# Side chains at the interface of a minibinder and a bacterial tautomerase-like protein

A negatively charged glutamate projects from a helix of the target, a bacterial tautomerase cis-CaaD-like domain-containing protein. The site around it combines serines and other polar residues with a small nonpolar patch of alanine and valine.

Target sequence: MPLYECQTVKGTLSERQRQSLAESITSIHTQETGAPASYVHVLFKELEAGSAFTAGQVATPAIIRGQIRAGRSQATRHAILRAITDVYMAVTGADANAVVVAVVDIPASWAMEGGHIFPEPEQAPEVA

Starting minibinder, 75 residues: MTLEEKIRESFEDLVSARKALLNQIKIAERRARRRREDGDGDDDEEADAFDRRVLATMAAKLASRTDEFISALNQ

This is the structural model for those sequences.
């Protein structure tokens, strides 16, 4: 953990774009949280054409949904959201309206990787 | 919004854009190093061009944020 799932309509992303996004999302997460890159998983799933709608019309939105360990600050959360949005736009040429990025918290004790339940994040918010 | 708030917000946006560009430079450098080590020339030119295009787009965003900050200082 963490896990980032990228859903797009078939044909939205090339193989090179997927590789670039996977590397960028991994780097963003490690930079913002200090988590080791080896725990960052990025998945790509494709929807059939005509299966996605925006404003009631057939569309090609990208939906990037992250599951991250609870206890991160709101500033960290917003930095992740903005960085992923910006890199998606730069990699694909799409505008901000073409991508939705959201994250949900998962308590550390609700996740296991490598046969171990994750420890809670250590850091407290910095003093202002 | 006060002038001081505009200056602060535009500076924070500039810092964010700089951070994003630096992150992408590190990624592009890592990818270029892998290509040299693998010795596969067929994809190198296209991959390099792709990486430069992403960096150029992010650099353009940084330039735009810089202009916004300067504009805030001149008000």

Binder helix 1 runs past that glutamate, Glu23, and the target's Ser24, Ser27 and Glu32. Binder helix 2 meets the target's Arg16, Gln17 and Ser20, along with the patch at Ala90 and Val91.

All structures and binding effects here are computed, and none has been tested by experiment. Each mutant is compared with the baseline, the best design up to that point.

## The surface around target Arg16

Problem: What does Phe50→Tyr do in binder helix 2?

Solution: The predicted effect is strongly negative. Phe50 rests against the target's Arg16, Gln17 and Ser20, whereas the mutant has no reliable placement on the target. Tyrosine adds only a hydroxyl, which suggests that extra length or polarity at the ring's tip fits poorly.

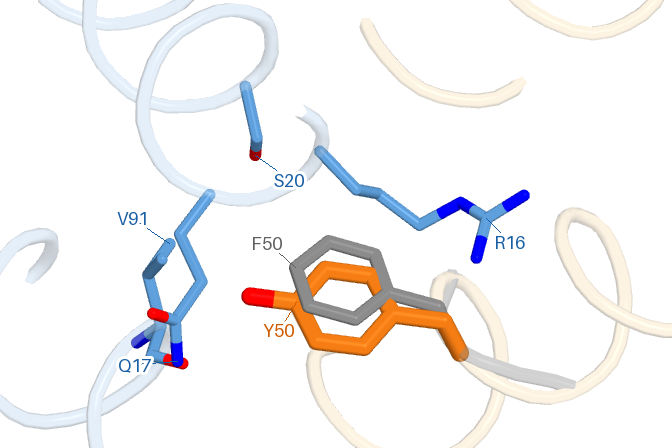
Phe50→Tyr is laid onto the baseline pose, with the old side chain gray, the new one orange, and target Arg16, Gln17, Ser20 and Val91 blue. Throughout, dashed lines are the polar contacts of just the one model drawn; a bond that most other predictions lack is treated as absent in the text.

Problem: How does Lys19→Leu/Arg31→Tyr, in binder helix 1, fare?

Solution: It comes out behind in the prediction. In the baseline, Lys19 forms a salt bridge with target Glu32, and Arg31 forms one with target Glu23 while lying close to the like-charged target Arg16. Neither new side chain can form a salt bridge, and the mutant's binding mode is uncertain. The loss cannot be assigned to either substitution alone.

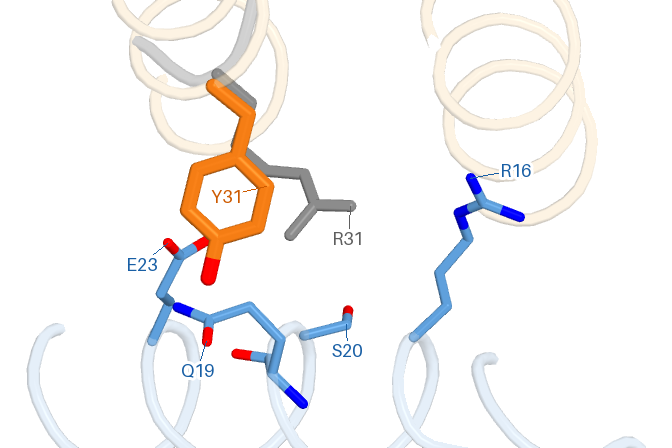
Arg31→Tyr is overlaid on the baseline pose beside target Arg16, Gln19, Ser20 and Glu23.

Problem: What follows from Glu46→Leu in binder helix 2?

Solution: A large predicted loss follows. Glu46 only grazes target Arg16, yet with leucine the model finds no convincing complex. Opposite charges attract beyond touching distance, so the glutamate may contribute more than its slight contact suggests.

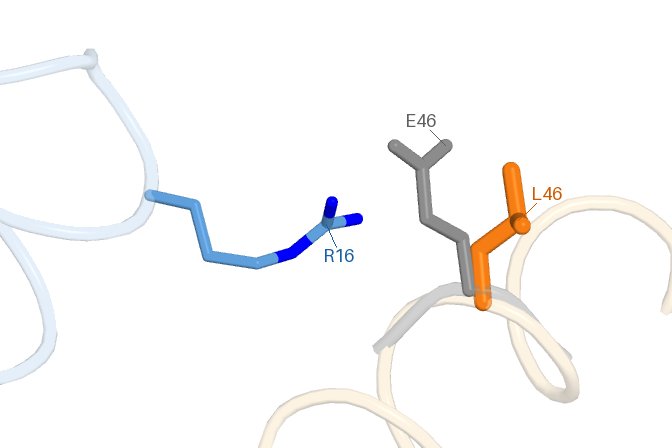
Glu46→Leu is placed on the baseline pose near target Arg16.

Problem: How does the binder respond to Phe50→Gln?

Solution: The substitution is predicted to impair binding severely. The ring that lies against target Arg16, Gln17 and Ser20 is gone, and no dependable arrangement emerges. A flexible polar amide is probably a poor stand-in for a broad, flat nonpolar surface.

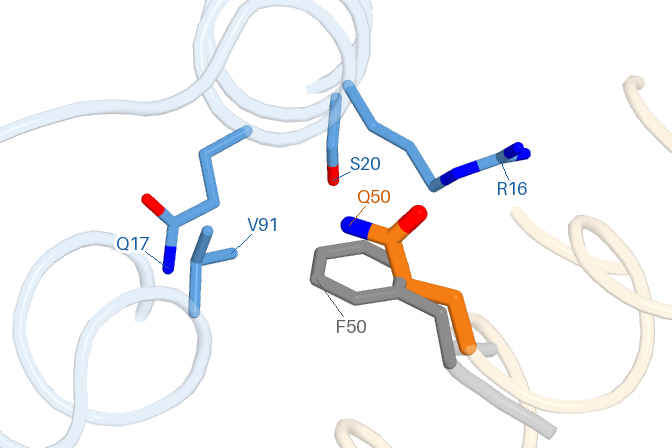
Phe50→Gln is shown with target Arg16, Gln17, Ser20 and Val91.

Problem: What is the effect of Glu46→Asn/Phe50→Glu, which shifts a negative charge one turn along binder helix 2?

Solution: The mutant scores far below the baseline in the prediction, and its position on the target is unresolved. Both original residues lie by target Arg16. A glutamate at position 50 could in principle pair with that arginine, but any such attraction apparently fails to offset the combined changes.

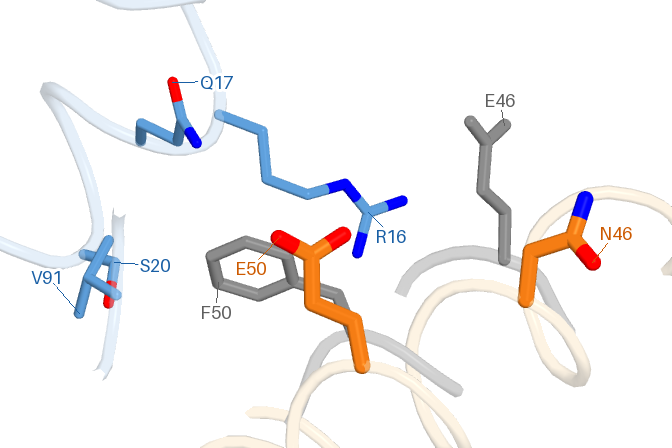
Glu46→Asn/Phe50→Glu appears beside target Arg16, Gln17, Ser20 and Val91.

Problem: What happens with the small, helix-favoring side chain of Glu46→Ala?

Solution: The predicted loss is large. Alanine removes the binder's carboxylate near target Arg16, and the complex becomes uncertain. Since alanine is unlikely to crowd anything, the missing charge is a likelier cause than bulk.

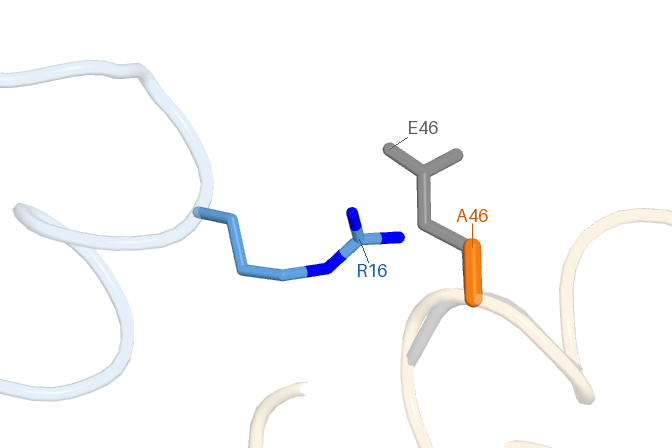
Glu46→Ala is superimposed on the baseline pose with target Arg16.

Problem: Where does the binder charge reversal Glu46→Lys rank?

Solution: It comes out far behind in the prediction, with no trustworthy bound structure. In the baseline geometry, lysine would put a positive charge near target Arg16, plausibly turning attraction into repulsion.

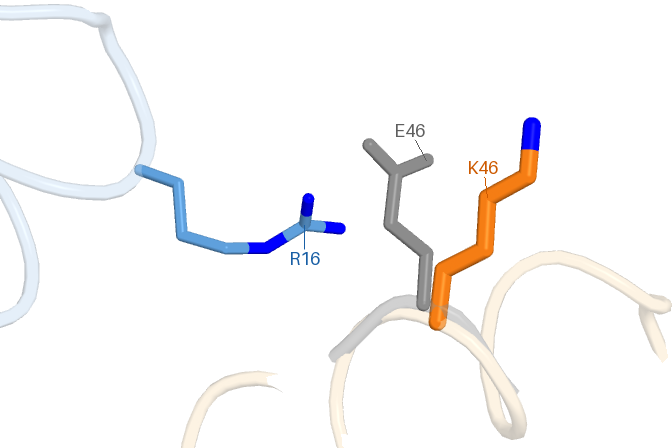
Glu46→Lys is drawn on the baseline pose next to target Arg16.

Problem: How does Glu46→Ile compare?

Solution: Its predicted effect is strongly negative, and the binder again lacks a settled placement. Every replacement tried here removes the negative charge. That charge may attract target Arg16 or stabilize the binder's own fold, but the faint contact alone does not explain such large losses.

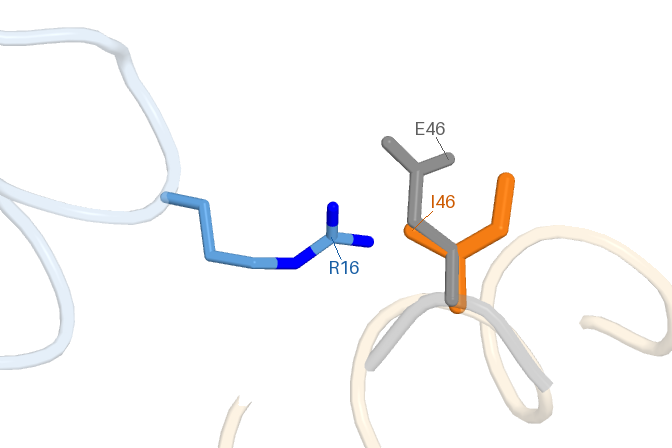
Glu46→Ile is laid onto the baseline pose alongside target Arg16.

## Around target Asp86, Val87 and Ala90

Problem: What does Lys61→His do in binder helix 2?

Solution: The predicted effect is neutral, and the baseline keeps lysine. Lys61 only brushes target Asp86, and histidine makes no consistent contact. The like-charge approach between binder Arg65 and target Arg82 also disappears, without a net benefit.

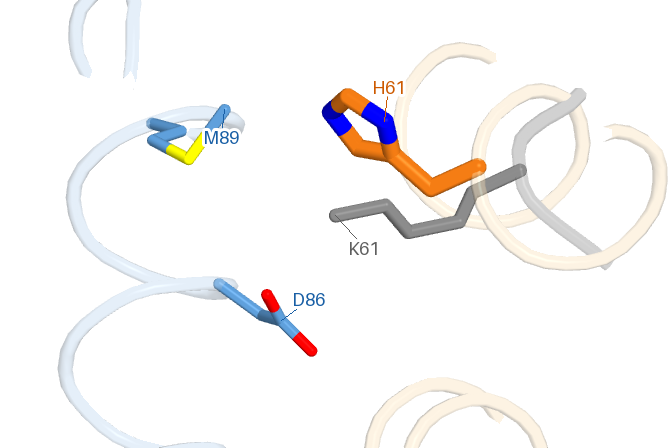
Lys61→His is shown near target Asp86 and Met89.

Problem: How does Met58→Glu, on the same helix, fare?

Solution: It is predicted to impair binding greatly. Met58 lies against target Ala90, while the mutant cannot be placed with confidence. An alanine methyl group offers a carboxylate no compensation for shedding water, and nearby target Asp86 may repel it.

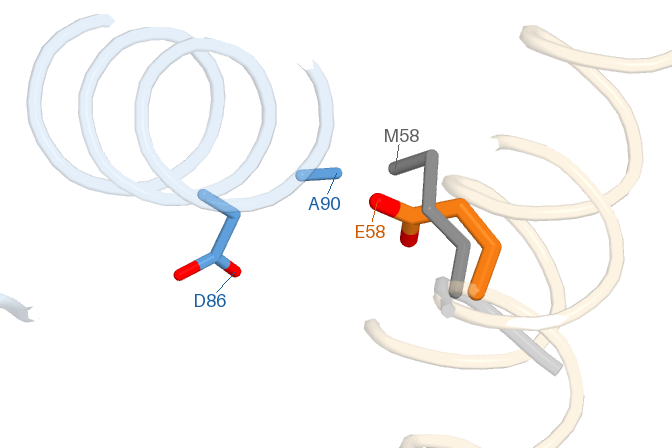
Met58→Glu is overlaid on the baseline pose with target Asp86 and Ala90.

Problem: What follows from Gln24→Lys in binder helix 1?

Solution: The result is a large predicted loss. Gln24 hydrogen-bonds to target Ser24 and touches target Val87, but the lysine mutant yields no clear binding mode. A neutral amide can both donate and accept hydrogen bonds. Lysine only donates, and its charge is probably costly beside valine.

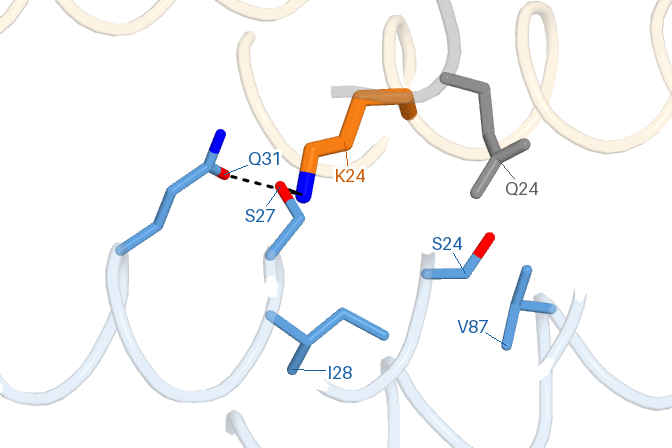
Gln24→Lys appears among target Ser24, Ser27, Ile28, Gln31 and Val87.

## Between target Arg16 and Glu23

Problem: What is the effect of Arg31→Leu in binder helix 1?

Solution: It is predicted to improve binding, and Leu31 enters the baseline. Arg31 bridges to target Glu23 but also sits near the positive target Arg16. Leucine rests against target Gln19 instead, while binder Arg30 takes up a salt bridge with Glu23 and binder Lys19 gains contact with target Gln31. The likely benefit is that a repulsion goes while Glu23 stays paired.

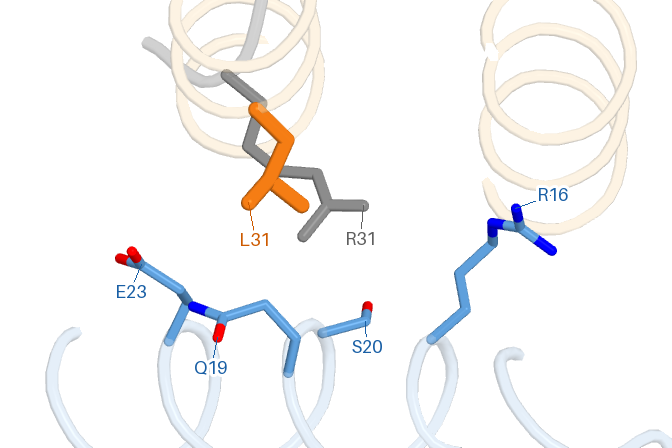
Arg31→Leu is shown with target Arg16, Gln19, Ser20 and Glu23.

Problem: How does this baseline respond to Phe50→Ile?

Solution: The mutant falls far behind in the prediction. Phe50 here contacts target Arg16 and Gln17, and isoleucine gives no reliable complex. Nonpolar character alone seems insufficient, perhaps because a short, branched side chain lacks the ring's reach and flat face.

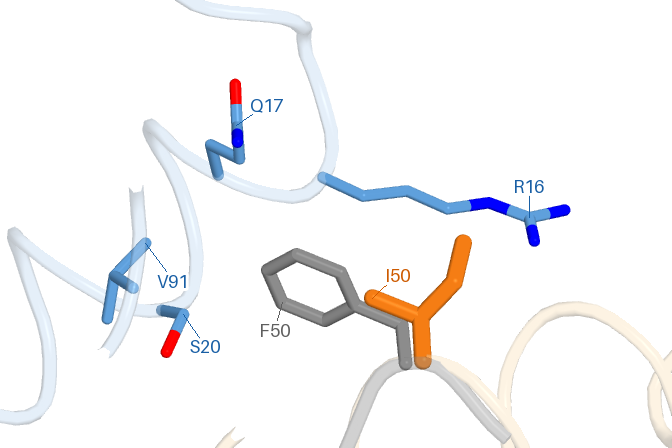
Phe50→Ile is drawn beside target Arg16, Gln17, Ser20 and Val91.

Problem: What does Leu31→Gln do to the binder?

Solution: It comes out about level in the prediction, so Leu31 stays. The new glutamine trades leucine's contact with target Gln19 for packing and a hydrogen bond with target Glu23. Binder Phe50 regains contact with target Ser20, while binder Asn23 loses its hydrogen bond to target Ser27. The tie between two different neutral side chains supports the idea that removing arginine's charge is what helps.

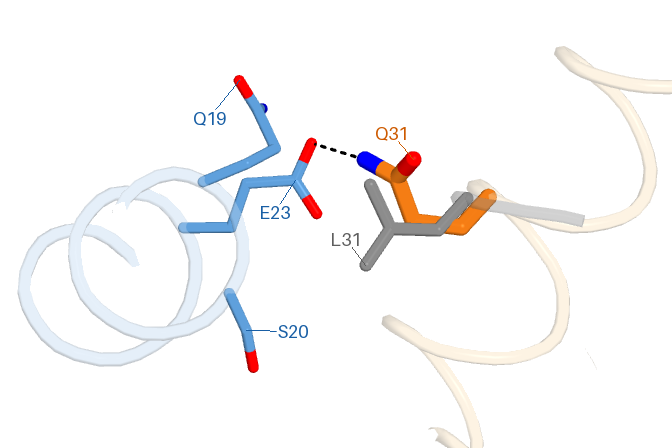
Leu31→Gln appears with target Gln19, Ser20 and Glu23.

## The helix end near target Gly93

Problem: How does Thr57→Arg/Arg65→Asp, in binder helix 2, compare?

Solution: It brings a predicted gain, and both substitutions are carried forward. Thr57 simply touches target Ala90. Arg57 keeps that contact, hydrogen-bonds to the Ala90 backbone and reaches target Gly93 in the adjoining loop. Carbonyls at a helix's C-terminal end often lack partners, which may suit arginine's long reach and donor groups.

Neither side chain at binder position 65 contacts the target consistently, though aspartate could ease longer-range repulsion from target Arg82. Binder Leu31 also loses its contact with target Gln19. This mutant cannot divide the credit between its substitutions.

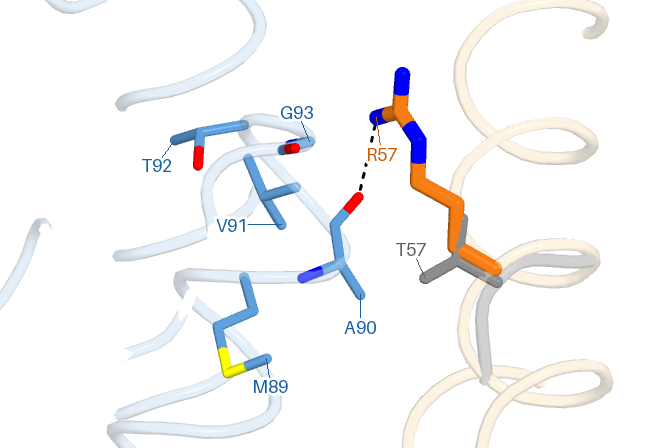
Thr57→Arg is shown with target Met89, Ala90, Val91, Thr92 and Gly93.

Problem: What happens with Arg57→Gln while binder Asp65 stays in place?

Solution: The predicted effect is strongly negative, so Arg57 remains. Glutamine still touches target Ala90 but has neither the backbone hydrogen bond nor the contact with target Gly93. Arginine therefore matters in this background, probably through those interactions, while the contribution of Asp65 remains unknown.

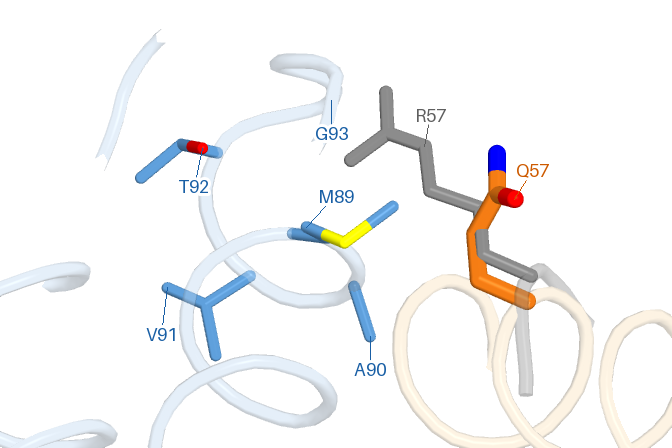
Arg57→Gln is drawn beside target Met89, Ala90, Val91, Thr92 and Gly93.

## Along the target's serines and Val91

Problem: What is the effect of Asn23→Tyr/Val54→Trp, one substitution in each binder helix?

Solution: The mutant scores far below the baseline in the prediction. Asn23 hydrogen-bonds to target Ser27, and Val54 nestles against target Ala90 and Val91. With both enlarged, the model settles on no clear complex. The rings may hold the surfaces apart, though either substitution or both could be responsible.

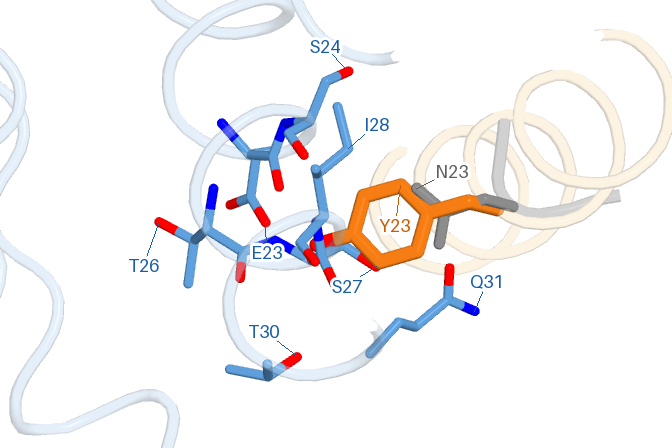
Asn23→Tyr is laid onto the baseline pose near target residues including Ser24, Ser27, Thr30 and Gln31.

Problem: What follows from Ile27→Val, which removes one carbon from a side chain in binder helix 1?

Solution: The mutant comes out ahead in the prediction and becomes the baseline. Ile27 contacts target Glu23, Ser24 and Ser27, and valine keeps Glu23 and Ser24. Meanwhile, binder Arg30 gains packing against target Glu23, and binder Leu31 meets target Gln19 again. The smaller side chain may let its neighbors settle closer.

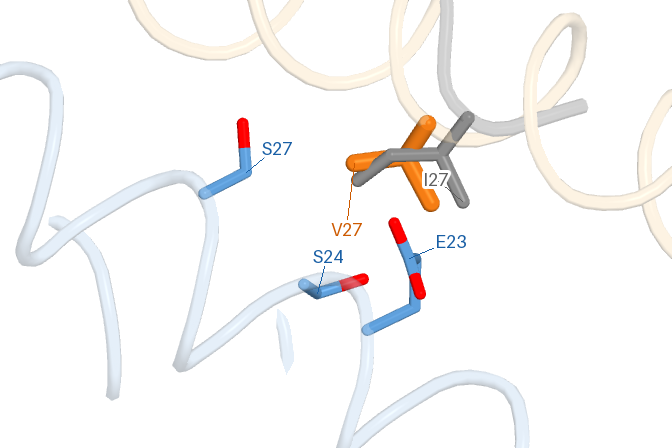
Ile27→Val appears with target Glu23, Ser24 and Ser27.

Problem: How does Phe50→Tyr fare in the baseline that now carries Val27?

Solution: It produces a large predicted loss, and Phe50 stays. Tyrosine keeps contact with target Arg16 and hydrogen-bonds to the backbone of target Val91, but gives up target Gln17. Binder Arg30 loses its packing against target Glu23, and binder Lys61 loses the packing and salt bridge it makes with target Asp86 in this baseline. Accommodating the hydroxyl may shift the binder, so that a new hydrogen bond costs more than it returns.

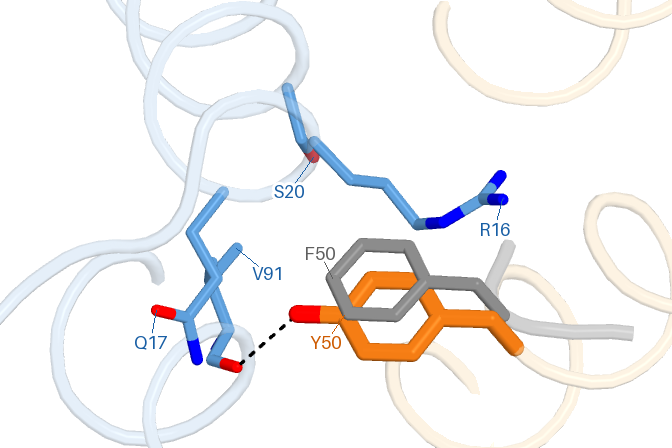
Phe50→Tyr is shown among target Arg16, Gln17, Ser20 and Val91.

## The whole interface

The best design carries Ile27→Val/Arg31→Leu/Thr57→Arg/Arg65→Asp. It scores far above the starting design in the prediction, and its interface is modelled with confidence.

Final sequence: MTLEEKIRESFEDLVSARKALLNQIKVAERLARRRREDGDGDDDEEADAFDRRVLARMAAKLASDTDEFISALNQ

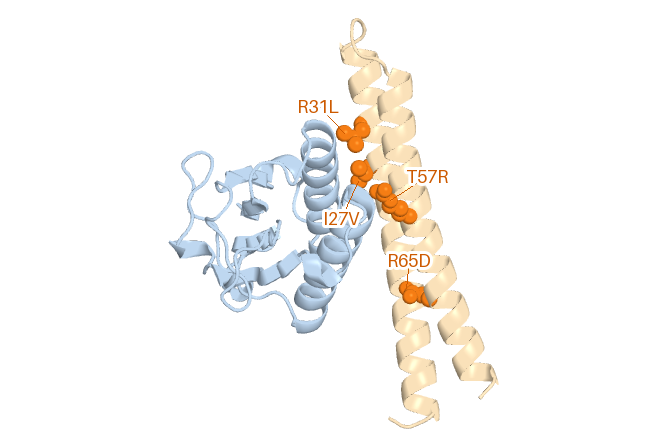
The final complex has the target in pale blue and the binder in pale orange, with side chains that differ from the start as orange spheres.

On binder helix 2, the predictions favor phenylalanine at position 50 against target Arg16 and Gln17, with glutamate nearby at 46. They favor keeping nonpolar Val54 and Met58 over the target's Val87, Ala90 and Val91, and placing arginine at 57 to reach the Ala90 backbone. Binder Lys61 pairs with target Asp86 in the final model, although histidine is tolerated in the starting design.

On binder helix 1, they favor a compact valine at 27 and a neutral leucine or glutamine at 31, leaving Arg30 and Arg34 to pair with target Glu23. The binder amides Asn23 and Gln24 hydrogen-bond to target Ser27 and Ser24, respectively. Salt bridges from binder Asp13 to target Arg82 and from binder Lys19 to target Glu32 complete the modelled interface, though neither is tested alone.

The predictions argue against replacing the binder's Phe50, even with tyrosine, or removing the negative charge at 46. They also disfavor lysine at 24, arginine at 31, glutamine at 57, glutamate at 58, and large aromatic rings at 23 and 54 together.